Fitting a nanobody to a strand surface of ALG13

How can a protein grip a row of strands where greasy side chains lie beside polar and charged ones? Covering the first kind is favorable, but covering the second costs hydrogen bonds to water that must be replaced. That was the problem at this site on the UDP-N-acetylglucosamine transferase subunit ALG13 from Microbotryomycetes. All structures and binding changes described here were predicted by a computational model, and none was observed.

The target sequence was: MPSTCVLTVGSTRFDPLVASFLDPTSLSSLSSLGIQHVLAQVGNSSLPEGWKEGTRMTEQGLQVEVVRFLGDLEERVGRADLVVSHAGAGSILSFLRPLNSSSPSSSAERTRRQLVLIPNSTLMDSHQSDLADEMEKKGWAVVCRRPEDLPATLKQLASRAEQQGEMPAPDYPELYKGRMQRIIDETLGYV

The starting nanobody was: DVQLVESGGGLVQPGGSLRLSCAYSGSTFRIKIVDWYRQAPGKERELVAGIVFSYFTSADSTNYADSVKGRFTISRDSAKNTVYLQMNSLKPEDTAVYYCNALLYIGSKKYDYWGQGTQVTVSS

Backbone model:
Amino acid sequence: MPSTCVLTVGSTRFDPLVASFLDPTSLSSLSSLGIQHVLAQVGNSSLPEGWKEGTRMTEQGLQVEVVRFLGDLEERVGRADLVVSHAGAGSILSFLRPLNSSSPSSSAERTRRQLVLIPNSTLMDSHQSDLADEMEKKGWAVVCRRPEDLPATLKQLASRAEQQGEMPAPDYPELYKGRMQRIIDETLGYV
Amino acid sequence: DVQLVESGGGLVQPGGSLRLSCAYSGSTFRIKIVDWYRQAPGKERELVAGIVFSYFTSADSTNYADSVKGRFTISRDSAKNTVYLQMNSLKPEDTAVYYCNALLYIGSKKYDYWGQGTQVTVSS
């Protein structure tokens, strides 16, 4: 069964996250997780040397597509097996929302899915750390506080997957229209 | 467990055109790259054009040998499981058996499959 990973930074610039995600150690860990297809949505970020927009095969056997912006990003995030993301509310909502409202959401019927969040601490007035804290407290995401730690974070995830024989992933709550938005609004103090 | 069947070869005059097809079947979701190679009599097989499949977008990445740039175009129709090589402005030097090659990845290991080839002859 094919396995997919999406990196997203939304509309922001997050150079250290992009660099850490495309690091050979990170890519090796993705390959060990069984990932075959990677979408790296990099926004306004700089690309590491040797990287450009477009599709390539890497040494690790990953098919990596690099794009800056994508009109159907929310759908891609919602379908991916592994999402590595800045801690934006939109990305979290897109990850947790089912692609089809009639689809089963029980862990017994779903592909195991994992969310890794890297809050961008350089943004003024960002709620990313608050959202990351809440997701971690609920057990719905792995949080990587510094982008330079991402290669180690992914390596640990790959080691756990090897020990378990499957992607480590929580049982996510059943979602319906508006429920997850309300959880995020409550976390941010809007209600 | 991937099978490749080439078609569309034949005899054509210099300056003419042909479109080759490479139909693939079997475990097609594992295919990442399809290349066209050619082998002229007494020569080594050489890469002509390649296409790296896009999984998330429709923007496949293509590459060409210098000798065919601007004359040949590689493309695919994923609904028909077929890769095409449009060959324009054909020259006698393009005479060869043309092979398609599909490259699959299982982890970091590469596996390739070859078709049986189709003859292209450019002659007046």
């Amino acid at each position: 069964m094919p396995s997919t990973c999406v990196l997203t930074v939304g509309s922001t610039r997050f150079d250290p996250l992009v660099a850490s995600f495309l690091d050979p150690t990170s890519l090796s860990s993705l390959s060990s997780l069984g990932i075959q297809h990677v979408l790296a949505q990099v926004g306004n970020s700089s690309l590491p040397e040797g990287w450009k927009e477009g599709t390539r095969m890497t040494e690790q056997g990953l098919q990596v597509e690099v794009v800056r912006f994508l009109g159907d990003l929310e759908e891609r995030v919602g379908r991916a097996d592994l999402v590595v993301s800045h801690a934006g509310a939109g990305s979290i909502l897109s990850f947790l929302r089912p692609l089809n409202s009639s689809s089963p959401s029980s862990s017994a019927e779903r592909t195991r899915r994992q969310l890794v969040l890297i809050p961008n601490s350089t943004l003024m007035d960002s709620h990313q750390s608050d959202l990351a804290d809440e997701m971690e407290k609920k057990g719905w995401a792995v949080v990587c506080r510094r982008p330079e730690d991402l290669p180690a974070t992914l390596k640990q995830l790959a080691s756990r997957a090897e020990q378990q024989g499957e992607m480590p992933a929580p049982d996510y709550p059943e979602l319906y229209k508006g429920r997850m938005q309300r959880i995020i609004d409550e976390t941010l103090g809007y209600v | 467990d991937v099978q490749l069947v080439e078609s569309g070869g034949g005899l054509v005059q210099p300056g003419g055109s042909l479109r080759l097809s490479c139909a693939y079947s079997g475990s097609t979701f594992r295919i990442k790259i399809v290349d066209w190679y050619r082998q002229a009599p007494g020569k080594e097989r050489e890469l002509v054009a390649g296409i790296v499949f896009s999984y998330f977008t429709s923007a496949d990445s293509t590459n060409y040998a210098d000798s065919v740039k601007g004359r040949f175009t590689i493309s695919r129709d994923s609904a028909k499981n077929t890769v095409y090589l449009q060959m324009n402005s054909l020259k006698p030097e393009d005479t060869a058996v043309y092979y398609c090659n599909a490259l699959l990845y299982i982890g970091s290991k590469k596996y390739d499959y070859w078709g049986q080839g189709t003859q292209v002859t450019v002659s007046s």

Numbering runs sequentially along each chain, without an antibody scheme. Every replacement was made in the binder, on the best design so far, and judged against that design.

The first round tried Ser58Gly in CDR2, where the serine had no steady target contact. The replacement was predicted to boost binding and was kept. Glycine made no steady contact either, and binder Phe56 lost its packing on target Thr4 in this model. The contacts did not explain the gain, though glycine may have eased a turn in the loop.

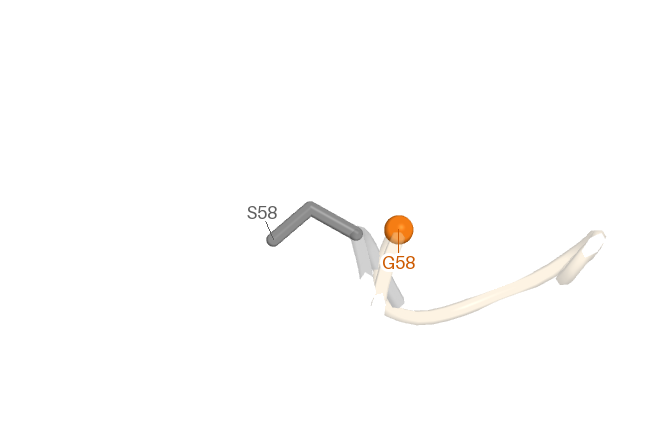
Ser58Gly is shown with no target residue close enough to draw; in close-ups the old side chain is gray, the new one orange and target residues blue. Here and below, any dashes link polar atoms that lie close in one sampled model; the text counts only contacts that most of the models share.

Next came Ser108Pro in CDR3, at a serine that rested against target Gln60. It was predicted to be helpful and was carried forward. Proline kept the same partner, so its ring may have helped by stiffening the loop.

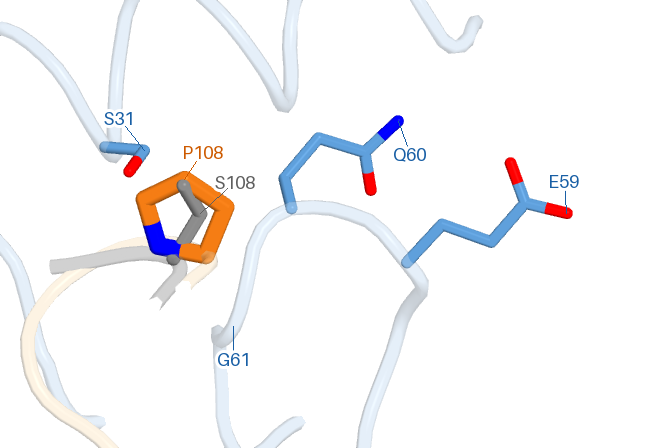
Ser108Pro is shown with target Ser31, Glu59, Gln60 and Gly61.

Round three tried Phe56Leu in CDR2. The phenylalanine lay against target His37, Val38, Leu39, Glu65 and, in some models, Thr4, with backbone hydrogen bonds to Glu65 and Arg76. The change was predicted to diminish binding sharply. The model could no longer place the binder reliably, perhaps because, in this background, the smaller leucine left a central contact underfilled.

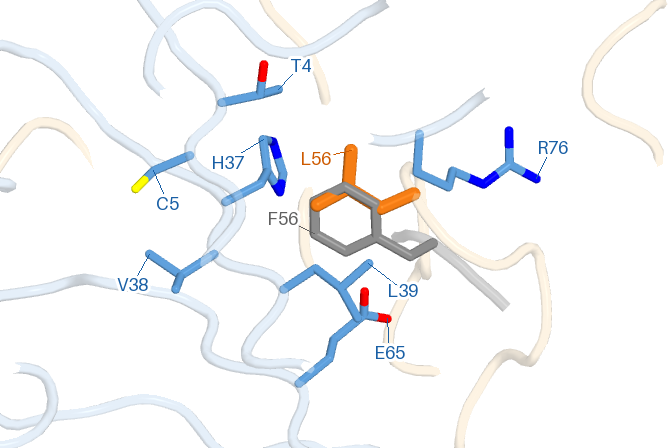
Phe56Leu is shown with target Thr4, Cys5, His37, Val38, Leu39, Glu65 and Arg76.

Round four paired Phe56Leu with Tyr105Trp, replacing a CDR3 tyrosine that leaned on target Met57 and Gly61. The pair was predicted to be very harmful, again with no dependable binding arrangement. Leucine alone had already done that, so little could be learned about tryptophan.

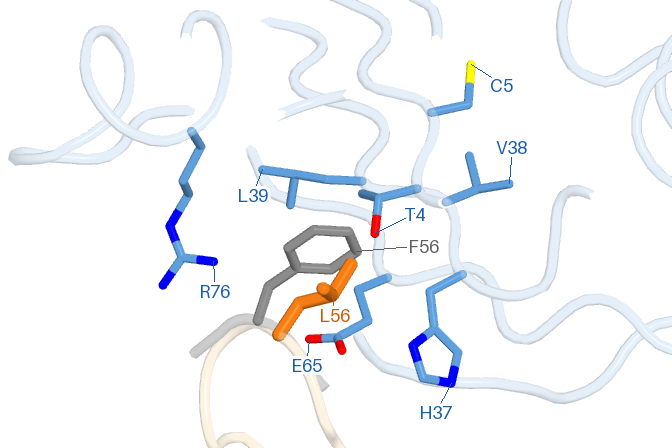
Phe56Leu is shown with target Thr4, Cys5, His37, Val38, Leu39, Glu65 and Arg76.

Round five moved to CDR1 with Lys32Tyr. The lysine hydrogen-bonded to target His37 and lay along target Met57. The replacement was predicted to diminish binding. Tyrosine packed against both but made no hydrogen bond, and binder Val52 lost contact with target Arg56. Here, the added surface apparently did not repay those losses.

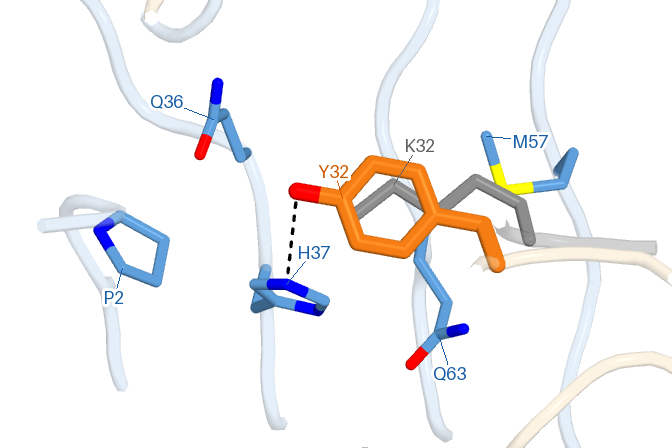
Lys32Tyr is shown with target Pro2, Gln36, His37, Met57 and Gln63.

Its neighbor Ile33, also packed against target Met57, was the subject of round six. Ile33Thr was predicted to be harmful. Threonine only grazed the methionine, and a new backbone hydrogen bond from binder Ala59 to target Thr55 did not compensate. A small polar side chain was probably a poor partner for the greasy thioether.

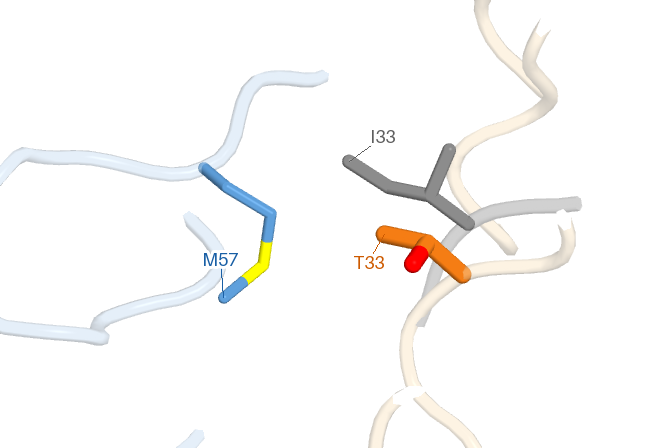
Ile33Thr is shown with target Met57.

Round seven tried Ile33Val, trimming one carbon from the side chain facing target Met57. This was predicted to be harmless but no improvement, and isoleucine stayed. Valine also scarcely reached the methionine, so lost contact alone could not explain the threonine result; polarity probably mattered.

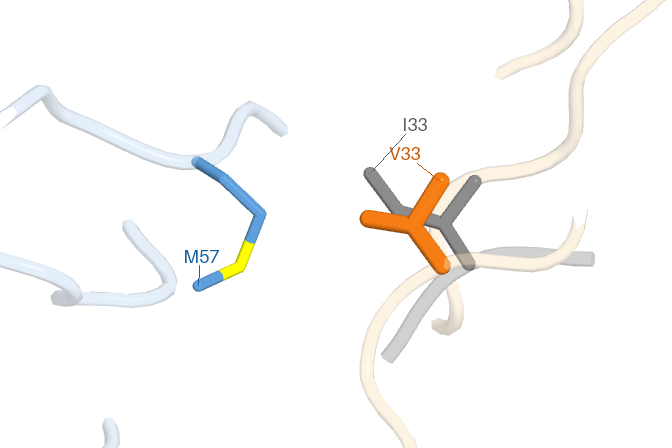
Ile33Val is shown with target Met57.

In round eight, Ile33Leu moved the branch point of that same side chain. It was predicted to diminish binding. Leucine merely brushed target Met57. Binder Lys32 gained a hydrogen bond to target Gln36 and packing on His37, while binder Val52 left target Thr55. Together, the three variants suggested that position 33 preferred a nonpolar side chain branched next to the backbone.

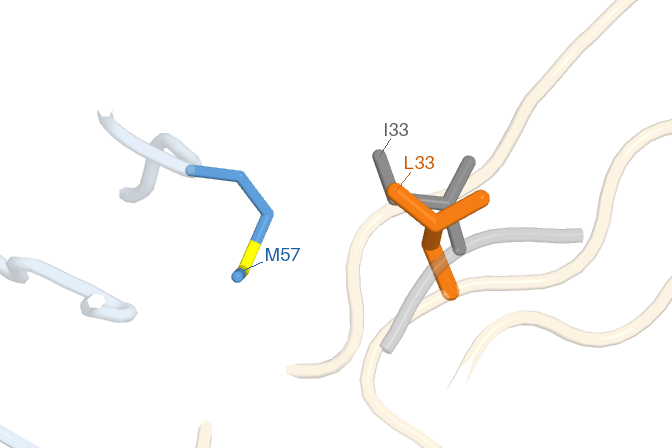
Ile33Leu is shown with target Met57.

Round nine introduced Ser54Asp in CDR2, where the serine hydrogen-bonded to target Glu65. This was predicted to be very harmful, and no convincing complex emerged. The likely reason was that a hydrogen-bond donor had become a negative charge facing another negative charge.

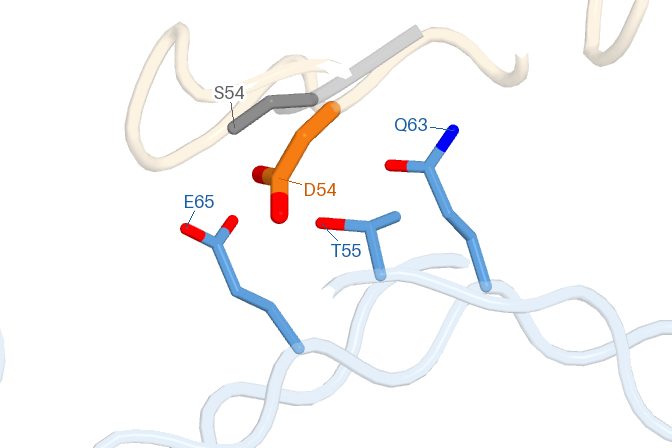
Ser54Asp, overlaid on the earlier design's pose, is shown with target Thr55, Gln63 and Glu65.

Round ten combined Phe56Tyr, at the ring covering target His37, Val38 and Leu39, with Tyr105Ile, at the ring on target Met57 and Gly61. Together they were predicted to diminish binding greatly. The binder's placement became uncertain. A hydroxyl at 56 may have been hard to accommodate, but this round could not divide the blame.

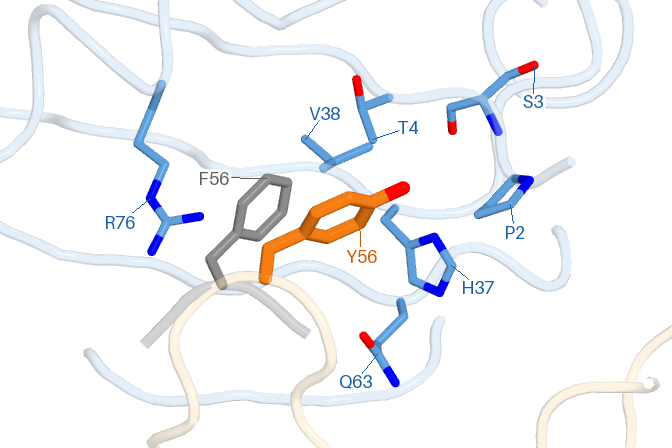
Phe56Tyr, overlaid on the earlier design's pose, is shown with target Pro2, Ser3, Thr4, His37, Val38, Gln63 and Arg76.

Round eleven combined Lys32Tyr with Phe56Leu, at two positions that both touched target His37. The pair was predicted to boost binding and became the best design so far, although each replacement alone had been predicted to be harmful. Tyr32 now hydrogen-bonded to His37 and packed against target His37, Met57 and Gln63. Leu56 held target His37, Val38 and Leu39 and the backbone bond to Arg76, giving up Thr4 and Glu65. Binder Ser54 gained packing on target Thr55, while binder Val52 and Tyr55 lost target Arg56 and Thr4, respectively. Perhaps the smaller leucine allowed a shift that let tyrosine form its hydrogen bond, which in turn steadied the interface.

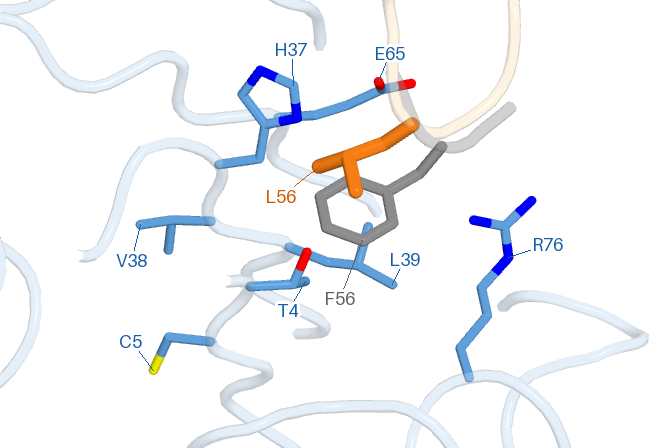
Phe56Leu is shown with target Thr4, Cys5, His37, Val38, Leu39, Glu65 and Arg76.

Round twelve, Tyr32Phe, removed the hydroxyl from the residue now bonded to target His37 and nestled against Met57 and Gln63. It was predicted to be very harmful, leaving no trustworthy pose. Since only the hydroxyl differed, its hydrogen bond was probably essential to this arrangement.

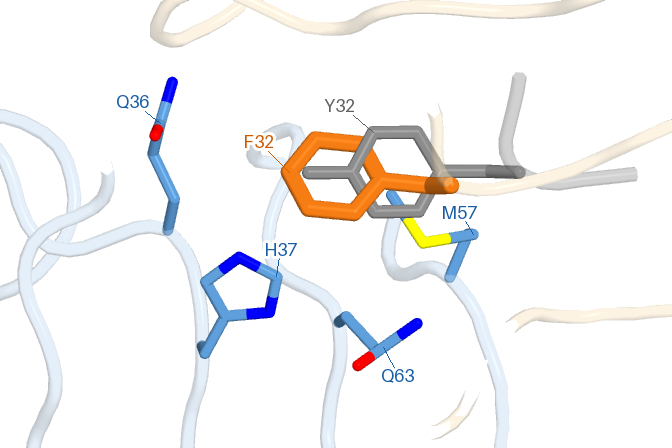
Tyr32Phe is shown with target Gln36, His37, Met57 and Gln63.

Round thirteen tried Tyr105Thr, at the ring lying on target Met57 and Gly61. The change was predicted to diminish binding severely. The model found no secure placement, plausibly because threonine was too short to cover that patch.

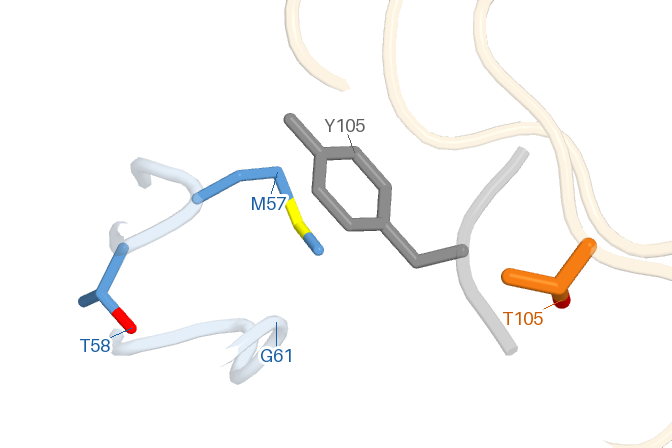
Tyr105Thr, overlaid on the earlier design's pose, is shown with target Met57, Thr58 and Gly61.

In round fourteen came Gly107Asn, at a CDR3 glycine that skimmed target Gln60 and Gly61. This was predicted to be very harmful. Asparagine made only faint contact, with target Ser31 instead. Such light contacts hardly explained the loss; the loop may have needed glycine's compactness or backbone freedom.

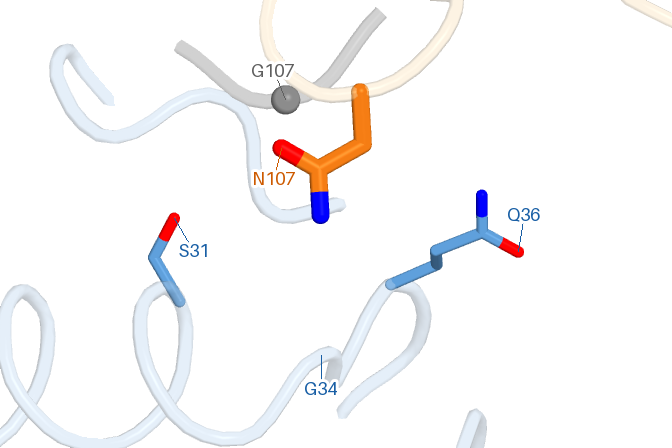
Gly107Asn is shown with target Ser31, Gly34 and Gln36.

Round fifteen tested Tyr105Ile alone, again at the contact with target Met57 and Gly61. It was predicted to diminish binding greatly. Isoleucine still packed against both, so keeping the same partners was not enough. A flat ring may have fitted better over the glycine, which exposes its backbone.

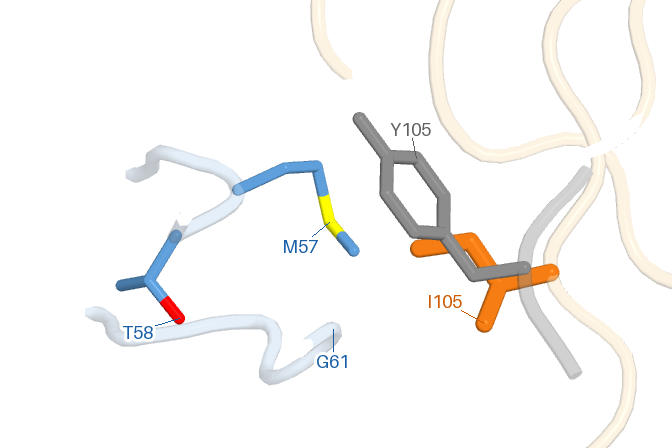
Tyr105Ile is shown with target Met57, Thr58 and Gly61.

The best design overall was that of round eleven, carrying Lys32Tyr, Phe56Leu, Ser58Gly and Ser108Pro. It was predicted to bind far better than the start, with a confidently modelled interface.

Its sequence was: DVQLVESGGGLVQPGGSLRLSCAYSGSTFRIYIVDWYRQAPGKERELVAGIVFSYLTGADSTNYADSVKGRFTISRDSAKNTVYLQMNSLKPEDTAVYYCNALLYIGPKKYDYWGQGTQVTVSS

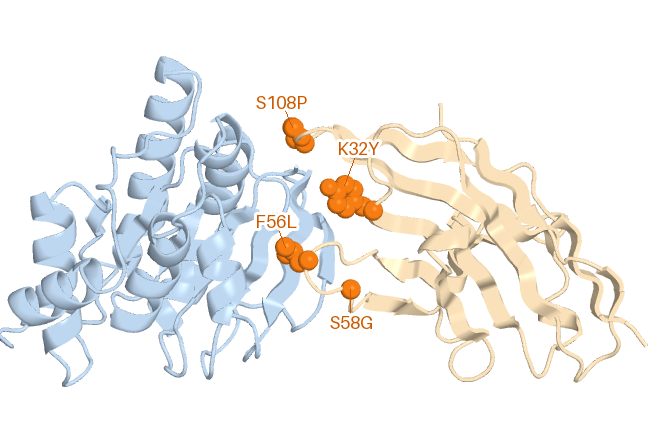
The whole final complex is shown with the target pale blue, the binder pale orange and the side chains that differ from the start as orange spheres.

What did this target want? The predictions favored surrounding its His37 and Met57. That meant binder Tyr32, hydroxyl included, together with Leu56 against target His37, Val38 and Leu39, adopted as a pair. Target Met57 was best served by isoleucine or valine at binder position 33 and tyrosine at 105. Target Glu65 was matched by the neutral hydroxyls of binder Ser54 and Thr57, while the backbone of binder Phe53 and Tyr55 bonded to target Gln63. In the loops, the predictions favored glycine at 58 and 107 and proline at 108. They argued against an acid at 54, threonine or leucine at 33, losing the ring at 105, and changing either 32 or 56 without its partner.